# Tuning a nanobody against biotin carboxyl carrier protein

The nanobody covers a patch of strands and loops where hydrophobic side chains lie among acidic and basic ones. This surface belongs to the target, the biotin carboxyl carrier protein of bacterial acetyl-CoA carboxylase.

Target sequence: MGSHTITSRTPGVFYHRPSPDAEPYVTQGASVSEGDTVGLVEVMKTFHEVKADAAGTVSKILVENEDEVTIGQDLVELET

Starting binder, the first running best: EVQLVESGGGVVQPGGSLRLSCAASGFSISRYFMYWYRQAAGIERELIASILRGGRTEYVDSVKGRFTISRDNSENTMYLQMNSLRAEDTGLYYCTAVLGLPNFKSQSDREEYWGQGTLVTVSS

Computed backbone of the complex, before any changes:
């Protein structure tokens, strides 16, 4: 019944997938567990995994691939 | 023909300022992430500043507060304003333009263009 957002810990560029040919880490409706990777953020050519900090079902993906993000920006919304 | 051309380098006294330009041709910079590197003699190239498509900037600590990266998409040009220059800022300054995420499965580099460099010398 609850709602939870996964936020960015770093500024940078957000990516949905680990490479152009790979599947996205998550899509709307996917189940995630705590610790699952939901995206990447690149800052100064260094990539950081974005990890779910709670379990739930992805209700919204709030950013587009290659969007610029800031620290604390909401990235993925979960139904918990 | 895709090119990046740096200009604006020169000789300047410590404490002085220079403005570097990175003019692009053959592609629009508006879709690219852009960077400045510098290389002092005998040292590997150092990434010093980035500017993203939406204008967000990042800097290494050694230049933060003294250098400002910017872009003007209508002129298809990126800039580096360098203030309070120091002897250790001496080097060859390169611009780059980068698009997309590398393909980790094939270990391919992503599309990346480089300029030829413009020399900055800070000396008394």
């Amino acid at each position: 019944m609850g709602s939870h957002t996964i936020t960015s810990r770093t500024p940078g560029v957000f990516y949905h997938r680990p490479s152009p040919d790979a599947e996205p880490y998550v899509t709307q409706g996917a189940s995630v567990s705590e610790g699952d990777t939901v995206g990447l953020v690149e800052v100064m050519k260094t990539f950081h995994e974005v990890k779910a900090d709670a379990a739930g079902t992805v209700s919204k993906i709030l950013v587009e691939n290659e969007d610029e993000v800031t620290i604390g920006q909401d990235l993925v919304e979960l139904e918990t | 023909e895709v090119q990046l051309v740096e200009s604006g380098g020169g000789v300047v006294q410590p404490g002085g300022s220079l403005r570097l330009s990175c003019a692009a041709s053959g592609f629009s910079i508006s879709r690219y992430f852009m960077y400045w590197y510098r290389q002092a003699a005998g040292i590997e190239r150092e990434l010093i500043a980035s500017i993203l498509r939406g204008g967000r900037t990042e800097y290494v600590d050694s230049v933060k507060g003294r250098f400002t990266i910017s872009r003007d998409n209508s002129e298809n040009t990126m800039y580096l304003q360098m203030n309070s220059l120091r002897a250790e800022d001496t080097g060859l300054y390169y611009c780059t333009a980068v698009l997309g995420l590398p393909n980790f499965k094939s270990q391919s580099d992503r599309e990346e263009y480089w300029g030829q460099g413009t020399l900055v010398t800070v000396s008394s």

Numbering is sequential along each chain and follows no antibody scheme. All structures and binding changes here are computed, not measured.

## 1. E to R at position 112

The binder's E112, in CDR3, forms a salt bridge with target K45. Could arginine cost the binder some of its grip?

Yes, the predicted grip loosens sharply, and no reliable bound arrangement emerges. Reversing the charge probably turns attraction to K45 into repulsion.

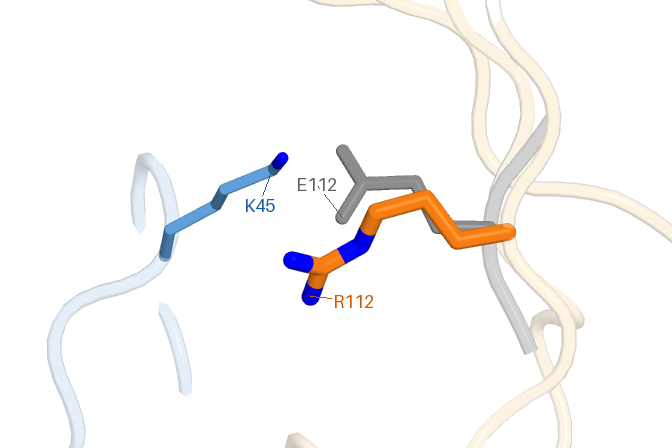
E to R at position 112, overlaid on the earlier pose near target K45, with the old side chain gray, the new one orange and target residues blue. Dashes in these pictures mark polar contacts in a single prediction; the text follows the consensus of the predictions, so the two can differ.

## 2. L to I at position 101

In CDR3, L101 rests against target Y15 and S19. Does isoleucine improve complementarity?

No, predicted binding is about unchanged, so leucine stays. Isoleucine leaves Y15 and meets target R17, S19, P20 and N65, while binder F104 picks up target E49. The gains and the loss seem to cancel.

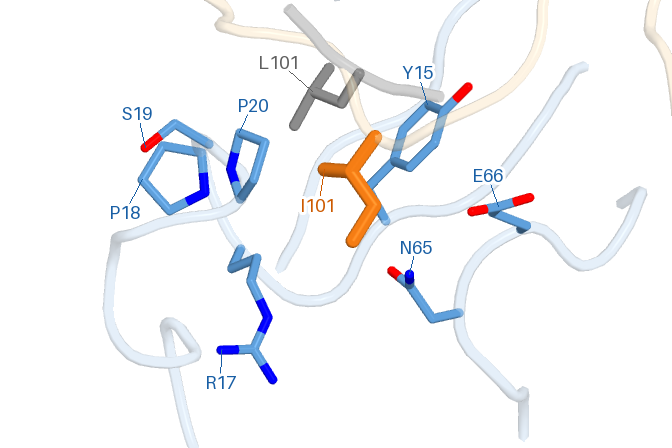
L to I at position 101, with target Y15, R17, S19, P20 and N65.

## 3. K to F at position 105

K105, in CDR3, has no lasting contact with the target. Briefly, what does phenylalanine do to binding?

It severely impairs predicted binding, leaving the binder's placement uncertain. The contacts do not explain why.

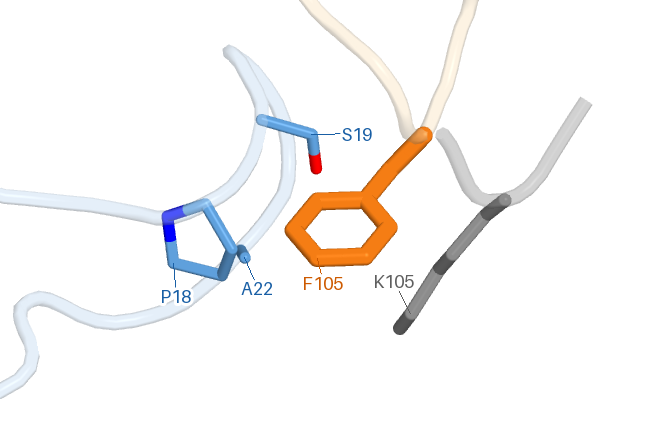
K to F at position 105, overlaid on the earlier pose near target P18, S19 and A22.

## 4. R to I at position 53

In CDR2, R53 forms a salt bridge with target E66 and a backbone hydrogen bond to target E68. Does isoleucine improve or worsen binding?

It greatly worsens modelled binding, and the complex cannot be placed with confidence. A likely cause is that isoleucine offers this acidic patch no positive charge.

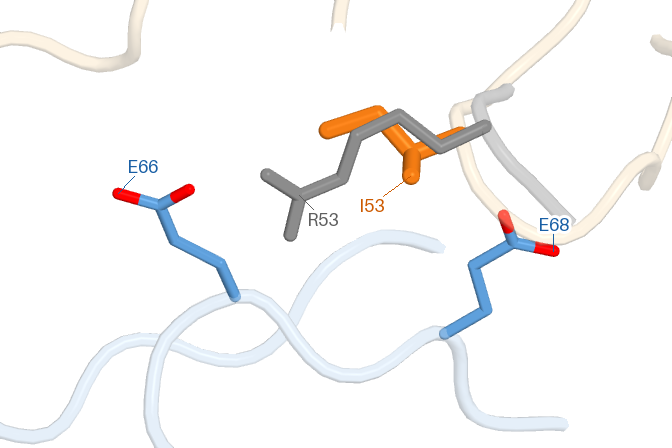
R to I at position 53, overlaid on the earlier pose near target E66 and E68.

## 5. E to R at position 58

E58, in CDR2, lies against target V43 and M44. Does arginine give better affinity than the running best has?

No, predicted affinity is far poorer, with no dependable structure. Arginine's extra length or opposite charge may be hard to accommodate here.

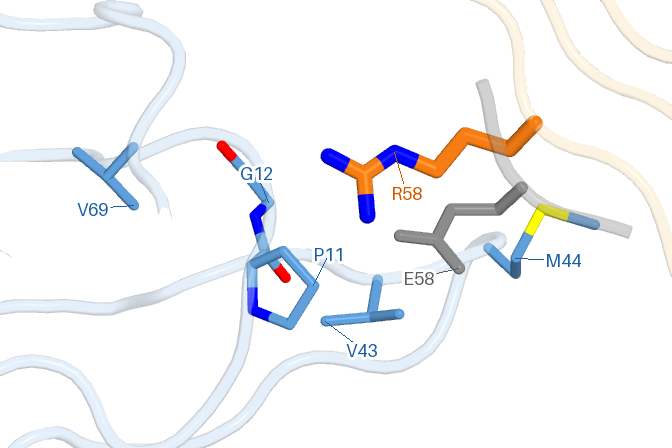
E to R at position 58, with target P11, V43 and M44.

## 6. P to V at position 102

In CDR3, P102 sits against target F47. Would you rate valine positive, negative or null for affinity?

Strongly negative, the prediction says, and the binder finds no convincing position. Valine branches close to the backbone, which may distort the loop.

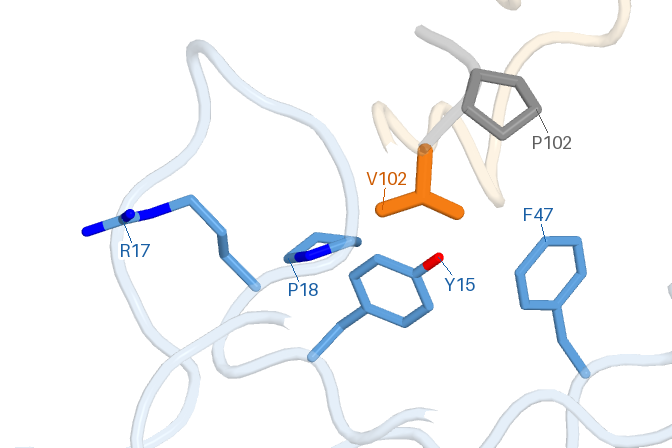
P to V at position 102, with target Y15, R17, P18 and F47.

## 7. R to K at position 110

R110, in CDR3, makes a salt bridge with target E42. Could lysine weaken the binder's hold?

Yes, the computed hold is much weaker, and the bound geometry becomes uncertain. Since the charge is preserved, arginine's reach or its broad hydrogen-bonding tip probably matters.

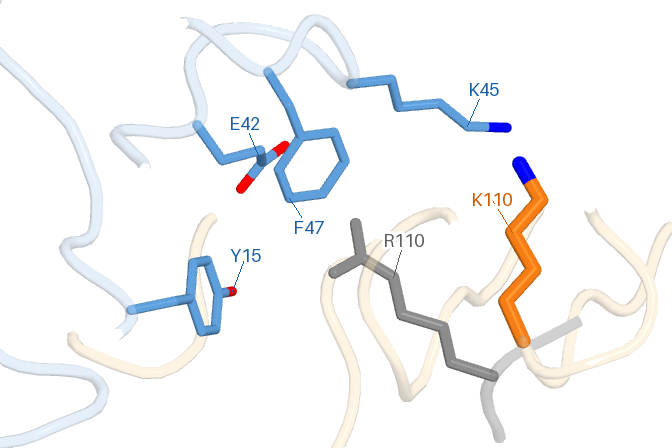
R to K at position 110, with target Y15, E42, K45 and F47.

## 8. G to A at position 100

G100, in CDR3, makes no persistent target contact. Does alanine improve the fit at the interface?

No, predicted binding is far worse, and no trustworthy complex results. Contacts offer no explanation, though the loop may need glycine's backbone freedom.

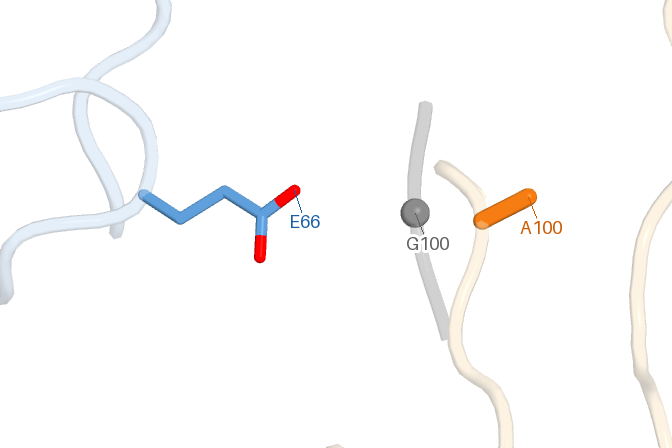
G to A at position 100, overlaid on the earlier pose near target E66.

## 9. R to H at position 56

In CDR2, R56 only grazes target P11, E68, V69 and T70. In short, how does histidine affect binding?

It improves predicted binding, and this candidate becomes the running best. H56 settles against P11 and makes a backbone hydrogen bond to E68. Binder L52 gains target G12 and binder L101 gains target R17, while binder F104 loses target P18. A compact ring probably fits beside P11 better than a long, flexible chain.

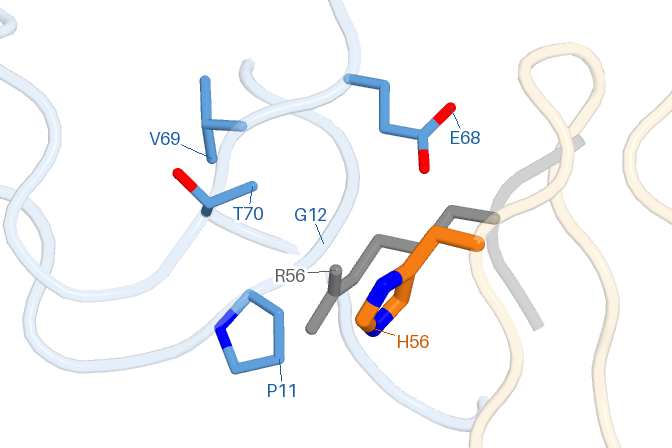
R to H at position 56, with target P11, G12, E68, V69 and T70.

## 10. E to I at position 58

With H56 in place, E58 of CDR2 still touches target V43 and M44. Can you tell whether isoleucine helps or hurts?

It hurts predicted binding, although it touches the same pair. Elsewhere, binder L101 trades target R17 and S19 for E66, and binder Y37 loses packing against target K45. Binder P102 meets target Y15, and binder F104 forms a backbone hydrogen bond with target P18. As arginine also fares poorly, glutamate may help set the binder's orientation.

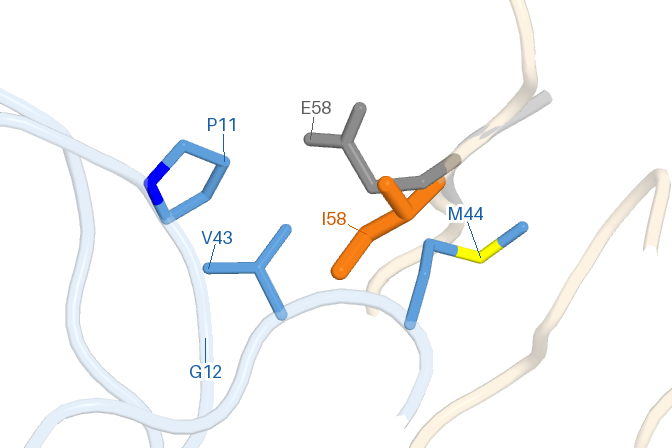
E to I at position 58, with target P11, G12, V43 and M44.

## 11. P to A at position 102

P102 of CDR3 leans on target F47. Does alanine give higher affinity than the running best has?

Yes, expected affinity is better, and A102 joins H56 in the running best. Alanine lies against target E66 instead and hydrogen-bonds to it through the backbone. Binder Y37 loses packing against target K45, and binder L101 leaves target R17 and S19. Unlike proline, alanine has a backbone NH to donate, and it lacks valine's branching, which may let the loop turn toward E66.

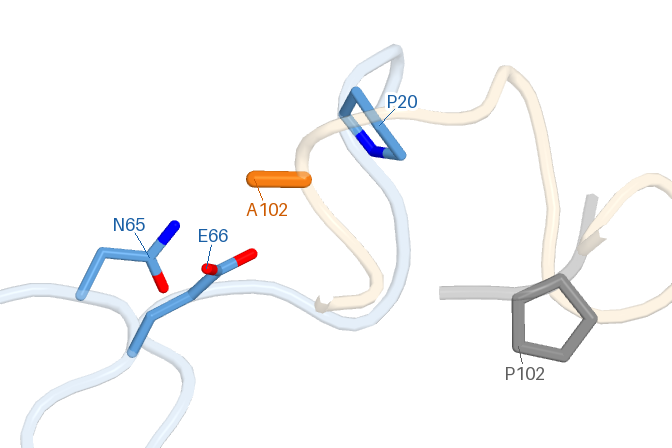
P to A at position 102, with the old binder overlaid on the new pose near target P20, N65 and E66.

## 12. A to M at position 102

In CDR3, A102 touches target E66 and forms a backbone hydrogen bond to it. Is methionine positive, negative or null for affinity?

Positive, by the prediction, so M102 is carried forward with H56. It keeps the E66 interactions and extends to target Y15, R17, S19, P20 and N65. Its flexible, nonpolar chain appears to fill space that alanine leaves empty.

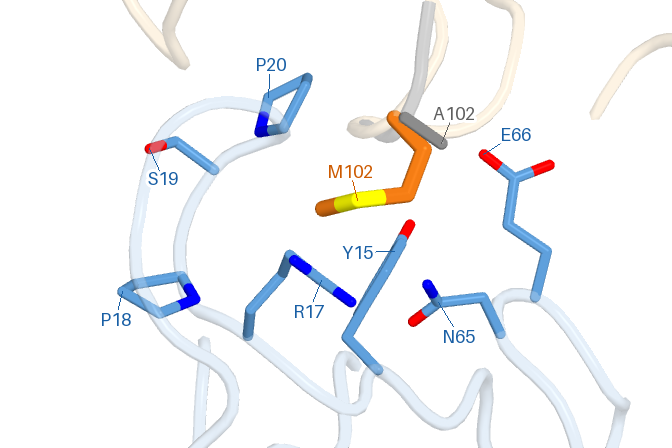
A to M at position 102, with target Y15, R17, S19, P20, N65 and E66.

## 13. F to L at position 33

F33, in CDR1, covers target V13. Could leucine cost the binder some grip?

Yes, the modelled grip loosens, though leucine still touches V13. Binder R53 shifts its salt bridge from target E66 to E68, target S19 passes from binder M102 to F104, and binder Q107 loses target F47. The larger aromatic ring may keep the surrounding interface aligned.

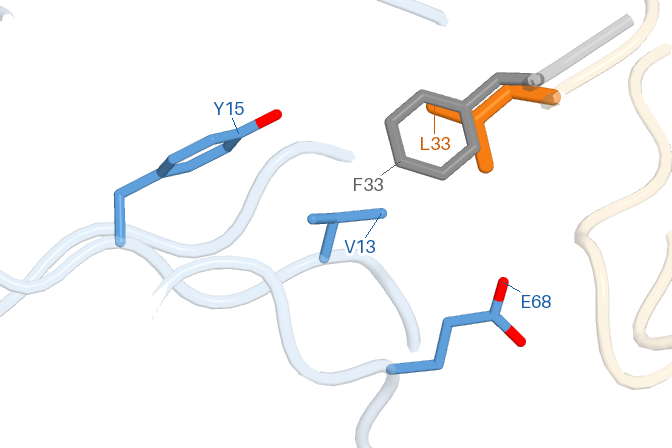
F to L at position 33, with target V13, Y15 and E68.

## 14. Y to F at position 59

Y59, in CDR2, just brushes target M44. Does phenylalanine improve complementarity?

No, computed binding worsens. The ring remains at the edge of M44, while binder L101 loses target F47. The hydroxyl may support the binder's own structure, but the local contacts do not explain the decline.

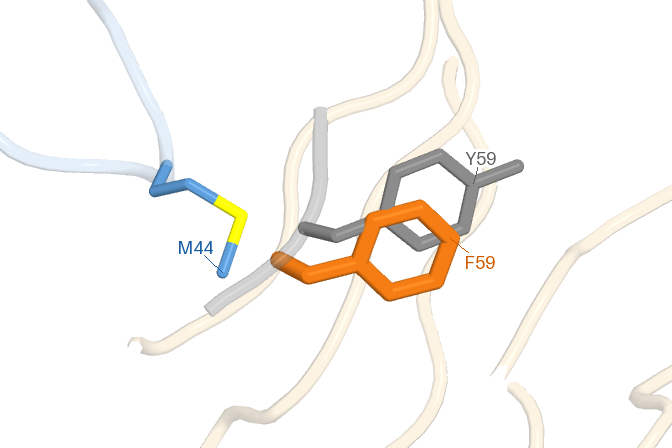
Y to F at position 59, with target M44.

## 15. Q to E at position 107

In the running best, Q107 of CDR3 rests on target F47. Briefly, what does glutamate do to binding?

It impairs predicted binding. E107 leaves F47 and only skims target P20. A negative charge probably suits the aromatic surface less than a neutral amide does.

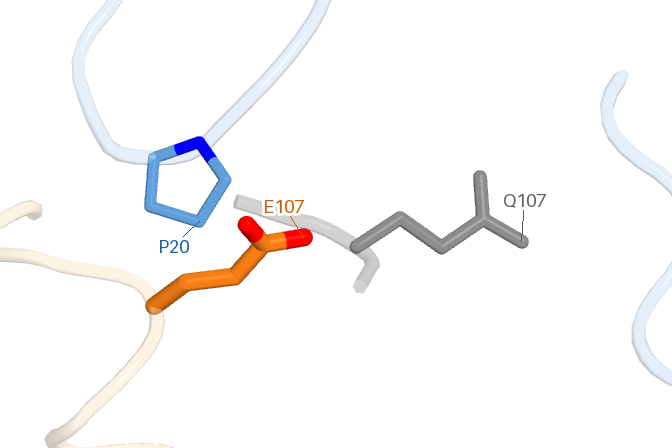
Q to E at position 107, with the old binder overlaid on the new pose near target P20.

## 16. M to K at position 102

M102 of CDR3 nestles among target Y15, R17, S19, P20, N65 and E66, with a backbone hydrogen bond to E66. Does lysine improve or worsen binding?

It greatly worsens predicted binding. Lysine keeps only a glancing contact with E66. Binder L101 loses its backbone hydrogen bond to target Y15, and binder Q107 leaves target F47. Burying a positive charge near target R17 probably costs more than E66 can repay.

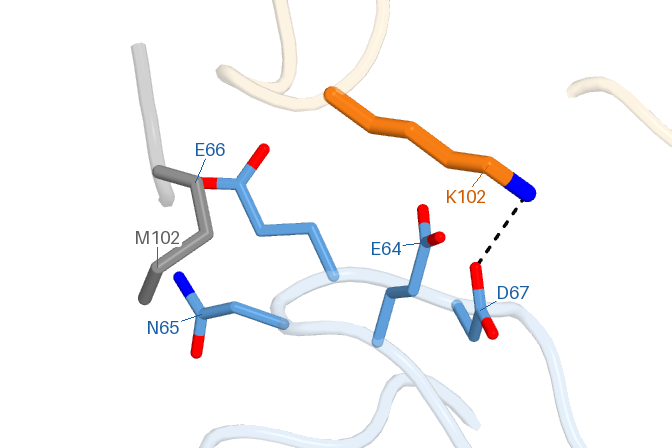
M to K at position 102, with the old binder overlaid on the new pose near target E64, N65, E66 and D67.

## What this target wants

The best design overall is candidate 12, which carries R to H at position 56 and P to M at position 102. Its predicted binding is far better than the start's, and its interface is modelled with moderate confidence.

Final sequence: EVQLVESGGGVVQPGGSLRLSCAASGFSISRYFMYWYRQAAGIERELIASILRGGHTEYVDSVKGRFTISRDNSENTMYLQMNSLRAEDTGLYYCTAVLGLMNFKSQSDREEYWGQGTLVTVSS

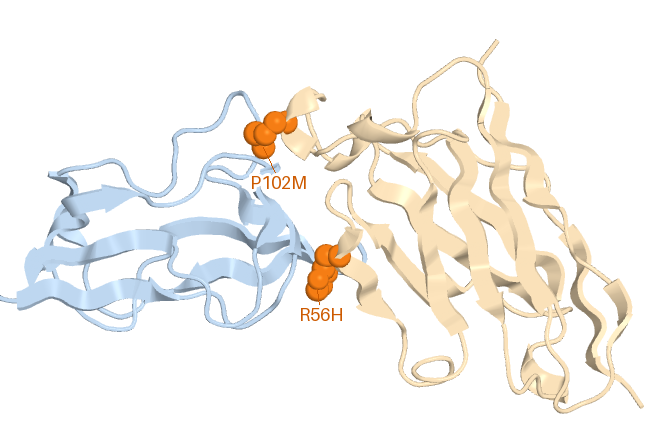
The whole final complex, with the target pale blue, the binder pale orange and the side chains that differ from the start as orange spheres.

The predictions favor matched charges: binder R53 with target E66, binder R110 with target E42, and binder E112 with target K45. They also favor a compact histidine at binder position 56, against target P11, and a long, unbranched, nonpolar side chain at 102, where the backbone can bond to target E66. Aromatic F33 suits target V13, and neutral Q107 suits target F47.

The predictions disfavor removing the charge at binder position 53, reversing it at 112, and even substituting lysine at 110. Valine or lysine at 102 and glutamate at 107 also fare poorly. Binder E58, Y59, G100 and K105 are best kept too: every edit tried there lowers predicted binding, even where the residue scarcely meets the target.